# Side-chain changes in a nanobody designed against a DUF1659 protein

The target is a DUF1659 domain-containing protein from Eubacterium.

Target sequence: MAVEETKKDTKLKVTVNHGEKLGKIERSSKSYGDVDHEATKEQLRSAYKHITGMQEPIGEGCERVTTSDITEIV

Starting nanobody, numbered sequentially along the chain: EVQLVESGGGLVQPGGSLTLSCAASGFTFSDSNDAWYRQAPGKKRELVAYIDSRGSTLYMKSVKGRFTISRDNAKNSVYLQMNSLRAEDTAVYYCAALDLRTGRGYWGQGTLVTVSS

All structures and outcomes here are computed predictions rather than measurements, and real binding may differ.

## Mutant 1: L58→F + Y59→L + G105→H

In the starting nanobody, the first reference, CDR2 residue L58 rests against target V35 and L44. Its neighbour Y59 grazes target V35 and D36, and G105 in CDR3 grazes target G53 and M54. The mutant is predicted to diminish binding greatly. No reliable complex emerges, so crowding by the larger side chains at 58 and 105 is only a possibility.

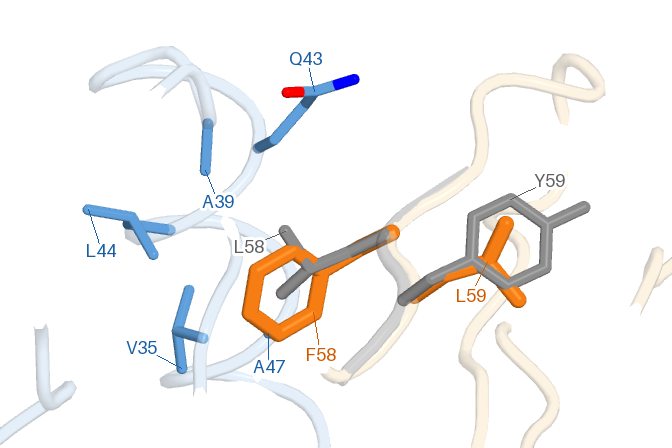
L58→F + Y59→L laid onto the reference pose near target V35, Q43 and L44, with old side chains gray, new ones orange and target residues blue. Dashes in these pictures mark polar contacts in a single prediction; the discussion ignores those that don't recur across predictions.

## Mutant 2: T57→S + L98→R + G105→K

Binder T57 makes a backbone hydrogen bond to target Q43, while L98 in CDR3 lies against target H50 and G53, with G105 nearby. Predicted binding falls sharply, and the nanobody cannot be placed with confidence. Two long, positive side chains may suit the largely uncharged patch around target G53 and M54 poorly.

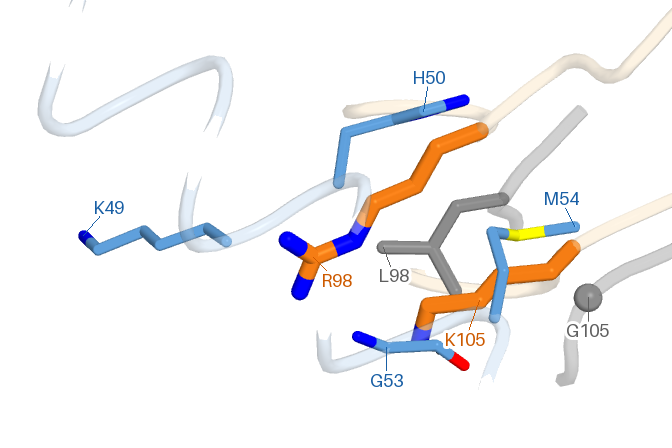
L98→R + G105→K beside target K49, H50, G53 and M54.

## Mutant 3: A35→H + L98→W + G105→I

Binder A35, in CDR1, and L98 both touch target H50, and G105 skims target G53 and M54. These changes are expected to diminish binding severely, leaving no dependable pose. All three add bulk, perhaps more than fits against this target helix.

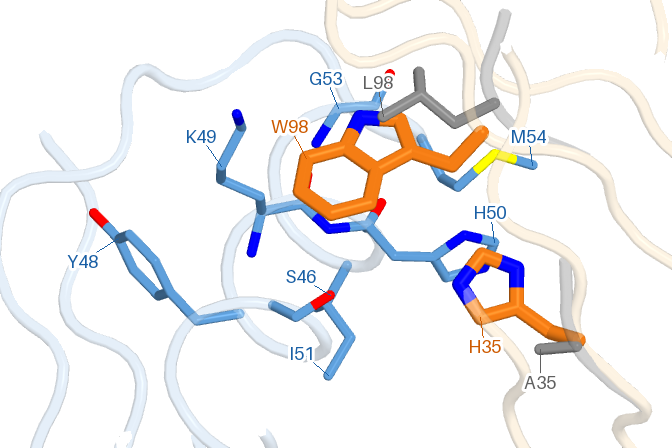
L98→W + A35→H laid onto the reference pose around target K49, H50, G53 and M54.

## Mutant 4: D52→S + Y59→W + G105→L

The original contacts are all marginal: binder D52 with target S46, Y59 with target V35 and D36, and G105 with target G53 and M54. Modelled binding is greatly diminished, and the docking becomes uncertain. Such light contacts do not explain the loss, though replacing glycine could alter the shape of CDR3.

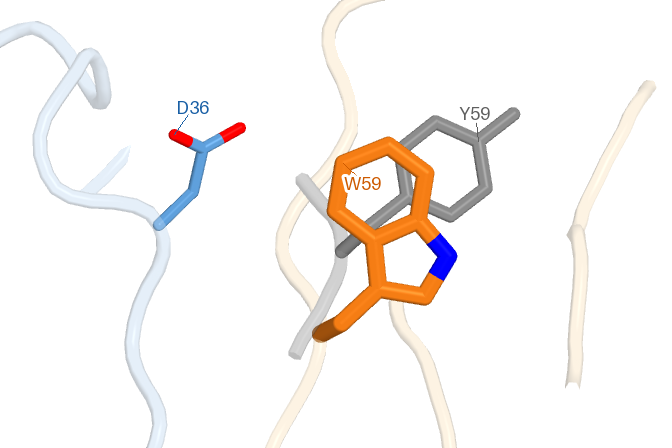
Y59→W next to target D36.

## Mutant 5: Y50→T + T57→L + A96→Y

Binder Y50, in CDR2, hydrogen-bonds to the side chain and backbone of target S46 and covers target A47 and H50. T57 bonds to target Q43, and A96 brushes target H50 and M54. The model predicts a large loss of binding and finds no convincing complex. Threonine is probably too short to replace the ring, and tyrosine may overfill position 96.

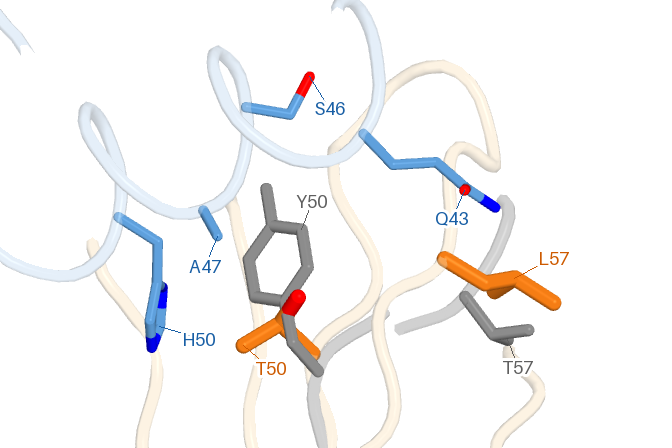
Y50→T + T57→L facing target Q43, S46, A47 and H50.

## Mutant 6: N33→L + T57→D + L98→V

Binder N33, in CDR1, and T57 make backbone hydrogen bonds to target H50 and Q43, respectively, while L98 touches target H50 and G53. The mutant is predicted to boost binding and becomes the reference.

Both backbone bonds survive. L33 now leans on target K49 and H50, and V98 touches target M54 as well as H50 and G53. Elsewhere, binder A96 meets target M54, M60 meets target G33, and Y59 bonds backbone to backbone with target D36. Leucine's nonpolar surface and the more compact valine may seat the nanobody closer to the helix, although no change is tested alone.

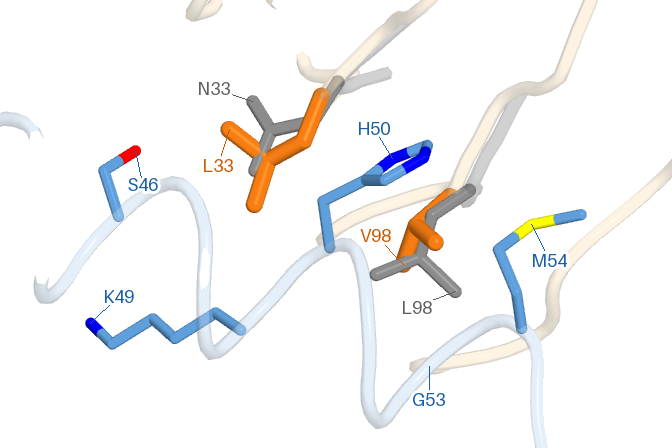
L98→V + N33→L against target K49, H50, G53 and M54.

## Mutant 7: Y50→H + S56→T + D57→L

Binder Y50 bonds twice to target S46, while S56 and the backbone of D57 bond to target Q43. Together the changes are predicted to boost binding, and they join those of mutant 6 in the new reference.

Binder H50 keeps the tyrosine's contacts, L57 keeps the backbone bond, and T56 trades a hydrogen bond for close contact with target Q43 and S46. Binder D52 gains a hydrogen bond to target S46. L58 shifts from target A39 to Q43, M60 shifts from target G33 to D34, and Y59 loses its backbone bond. The smaller ring and threonine's extra methyl group plausibly let CDR2 fit the helix more snugly.

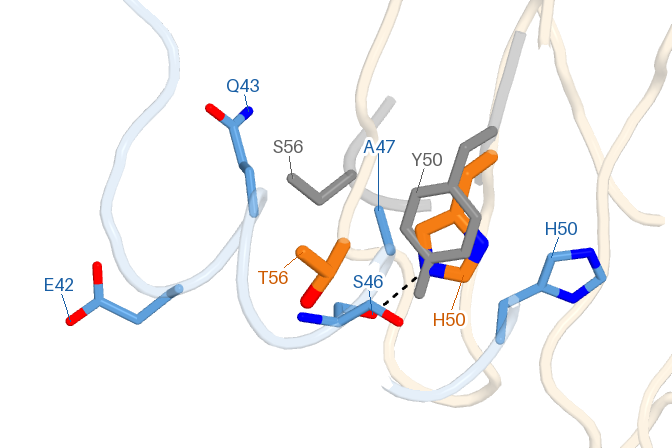
Y50→H + S56→T along target Q43, S46, A47 and H50.

## Mutant 8: H50→Y + T56→S + D99→I

Binder H50 bonds to target S46, T56 rests on target Q43 and S46, and D99 has no consistent target partner. Expected binding drops steeply. Y50 retains only the bond to the backbone of target S46, S56 hardly reaches target Q43, and I99 finds no steady contact. Binder D52, L58 and K61 lose their links to target S46, Q43 and H37, respectively, suggesting that the closer CDR2 fit is undone.

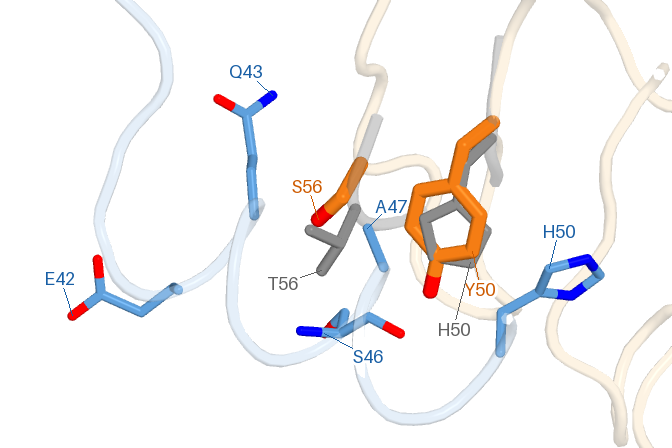
H50→Y + T56→S opposite target Q43, S46, A47 and H50.

## Mutant 9: L33→N + H50→Y + T56→S

Binder L33 covers target K49 and H50, while binder H50 and T56 both meet target S46. Restoring these three starting residues is predicted to diminish binding greatly, with no trustworthy pose. Losing nonpolar contact in CDR1 and CDR2 at once may be responsible.

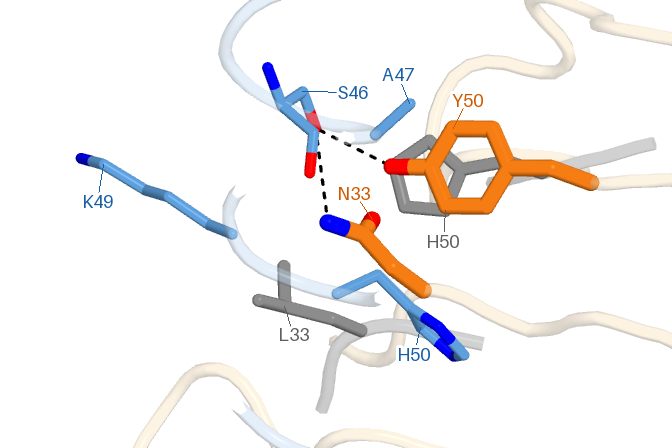
H50→Y + L33→N near target S46, A47, K49 and H50.

## Mutant 10: H50→Y + L57→T + V98→L

Binder H50 and L57 hydrogen-bond to target S46 and Q43, respectively, and V98 touches target H50, G53 and M54. Computed binding is much diminished. Y50 keeps both bonds, but T57 loses its own, and L98 contacts target K49 and G53 instead. Binder L58 moves from target Q43 to V35, and D52 and M60 release target S46 and D34. The larger residues at 50 and 98 may push the nanobody out of position.

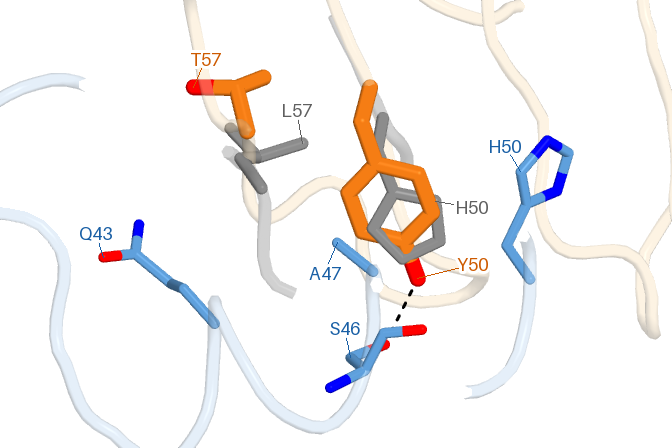
H50→Y + L57→T beside target Q43, S46, A47 and H50.

## Mutant 11: L57→T + V98→G + G103→E

Binder L57 bonds to target Q43, V98 sits against target H50, G53 and M54, and G103 grazes target G53. The mutant is predicted to diminish binding, plainly but not drastically. T57 preserves the backbone bond and E103 remains peripheral, whereas G98 scarcely reaches target H50 and M54. The missing valine side chain is the likeliest cause.

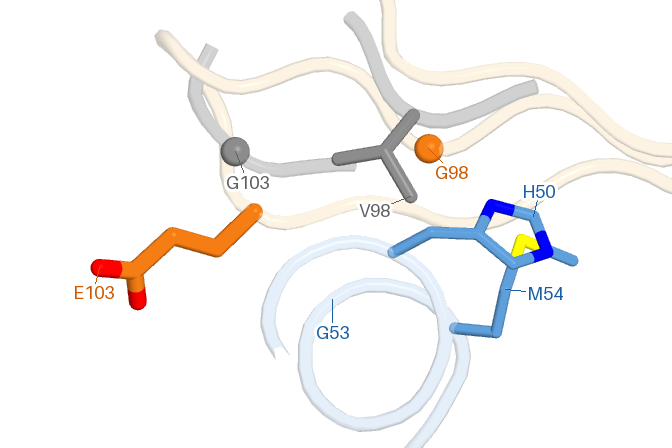
V98→G + G103→E near target H50, G53 and M54.

## Mutant 12: A35→G + D52→S + G105→I

Binder A35 touches target H50, D52 bonds to target S46, and G105 skirts target G53 and M54. A large drop in binding is predicted, and the pose is unresolved. Shortening two contacting side chains could contribute, as could putting a branched residue in place of glycine.

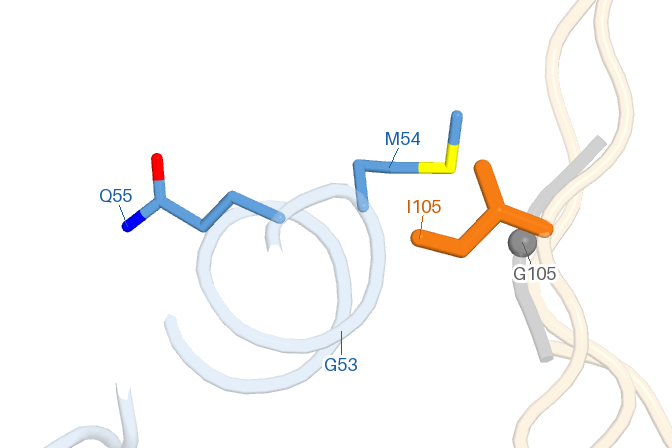
G105→I beside target G53, M54 and Q55.

## Mutant 13: L33→D + H50→Y + V98→S

Binder L33, H50 and V98 all contact target H50 and between them span the helix from target S46 to M54. The changes are expected to diminish binding strongly, and no credible complex results. Aspartate and serine probably substitute poorly for two nonpolar contacts.

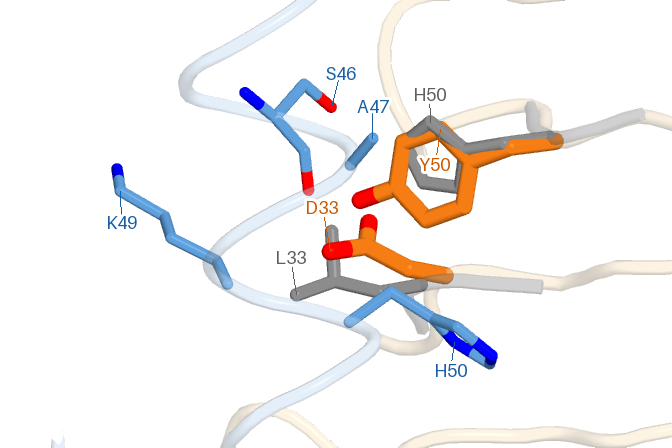
H50→Y + L33→D laid onto the reference pose near target S46, A47, K49 and H50.

## Mutant 14: L33→D + H50→Y + G103→D

Binder L33 lies on target K49 and H50, binder H50 bonds to target S46, and G103 skims target G53. Modelled binding falls far below the reference, without a settled pose. Any attraction between binder D33 and target K49 appears insufficient to offset the combined changes, even with V98 retained.

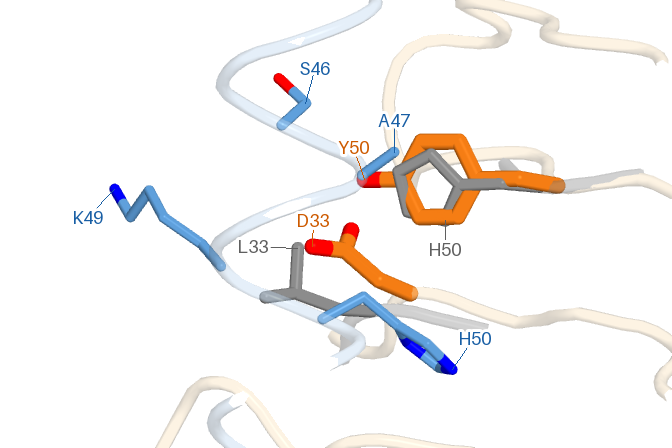
H50→Y + L33→D facing target S46, A47, K49 and H50.

## Mutant 15: D34→H + L57→R + R104→N

Binder D34 and R104 lightly touch target H50 and G53, respectively, and L57 bonds through its backbone to target Q43. The mutant is predicted to diminish binding greatly. Those contacts persist, but binder L33 and D52 lose their hydrogen bonds to target H50 and S46, while A96 gains a backbone bond to target H50. The effect seems indirect, perhaps through rearranged loops.

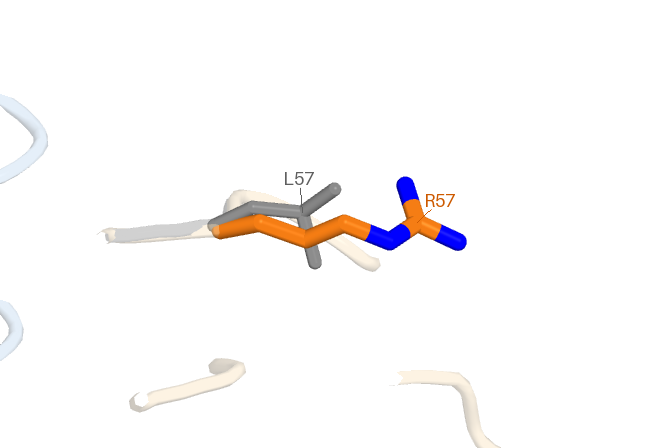
L57→R, with no target residue close enough to be drawn.

## Mutant 16: L58→V + A96→S + V98→R

Binder L58 rests against target Q43 and L44, A96 against target M54, and V98 against target H50, G53 and M54. Predicted binding is severely diminished, and no placement is reliable. All three nonpolar contacts may suffer, since valine is shorter, serine polar, and arginine large and charged.

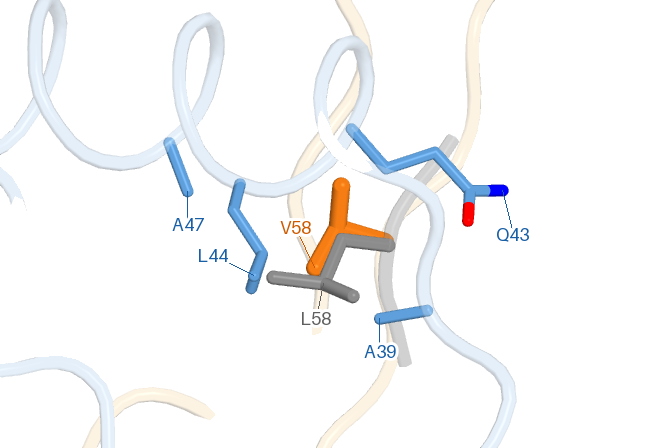
L58→V laid onto the reference pose near target A39, Q43, L44 and A47.

## Mutant 17: D34→A + Y59→T + G105→R

Binder D34 grazes target H50, Y59 grazes target D36, and G105 grazes target G53 and M54. The model expects far weaker binding and gives no secure pose. These faint contacts offer little explanation, so the original residues may instead support the nanobody's own shape.

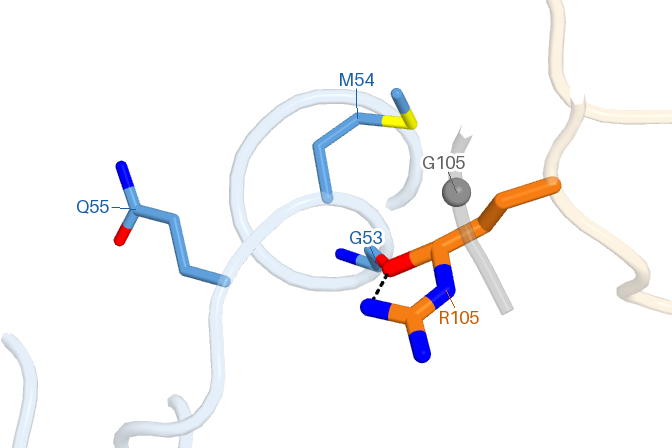
G105→R next to target G53, M54 and Q55.

## Mutant 18: H50→Y + V98→H + G103→D

Binder H50 bonds to target S46, V98 contacts target H50, G53 and M54, and G103 brushes target G53. The combination is predicted to diminish binding sharply. Y50 keeps the histidine's contacts, but L58 leaves target Q43 and D103 has no steady partner. H98 bonds to the backbone of target K49 and stays on G53 while losing target H50 and M54. The new bond apparently does not repay the lost packing.

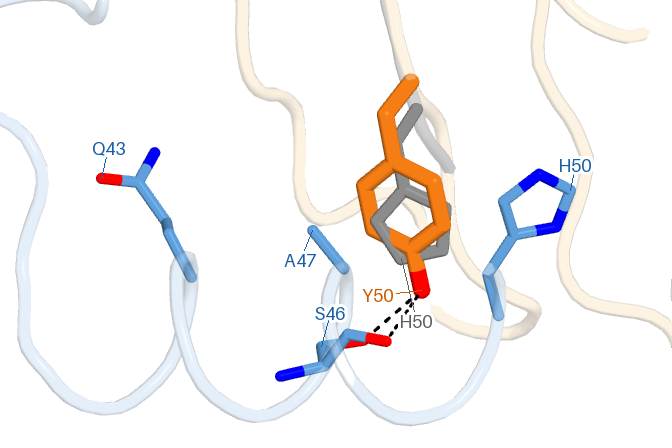
H50→Y beside target Q43, S46, A47 and H50.

## The final design: N33→L + Y50→H + S56→T + T57→L + L98→V

Mutant 7 is the best design overall. It is predicted to bind far better than the starting nanobody, although confidence in its interface is moderate.

Final sequence: EVQLVESGGGLVQPGGSLTLSCAASGFTFSDSLDAWYRQAPGKKRELVAHIDSRGTLLYMKSVKGRFTISRDNAKNSVYLQMNSLRAEDTAVYYCAAVDLRTGRGYWGQGTLVTVSS

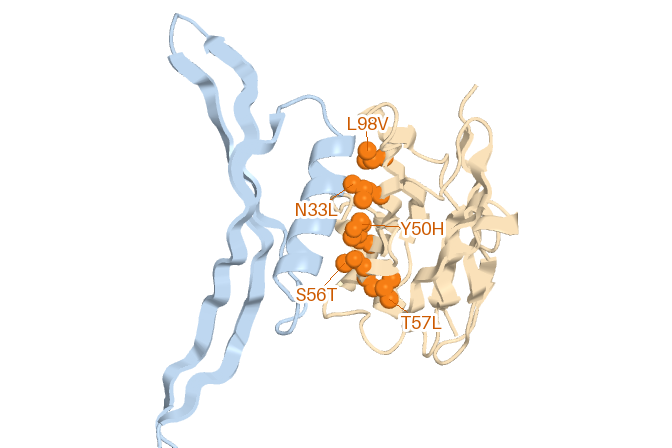
The whole final complex, with the target pale blue, the binder pale orange and side chains that differ from the start as orange spheres.

The predictions favor a close fit along the target helix from Q43 to M54. Around target H50, G53 and M54, they prefer modest nonpolar side chains on the binder: leucine at 33, valine at 98 and alanine at 35 and 96. The unchanged framework residues Y37 and W107 complete this patch, bonding to target H50 and touching target M54, respectively.

Facing target S46, the favored binder residues are the hydrogen-bonding H50 and D52, supported by T56, with L58 against target Q43 and L44. Binder position 57 bonds through its backbone and can do so with varied side chains. Framework residues M60, K61, S62 and K64, never varied here, engage the target loop from D34 to H37, including a salt bridge from binder K64 to target D36.

The predictions disfavor combinations that put bulky or polar residues or glycine at binder position 98, make 33 polar, return 50 to tyrosine, or replace D34, Y59, G103 or G105. Because every mutant carries three changes, these preferences apply to combinations, and the contribution of each residue remains an inference.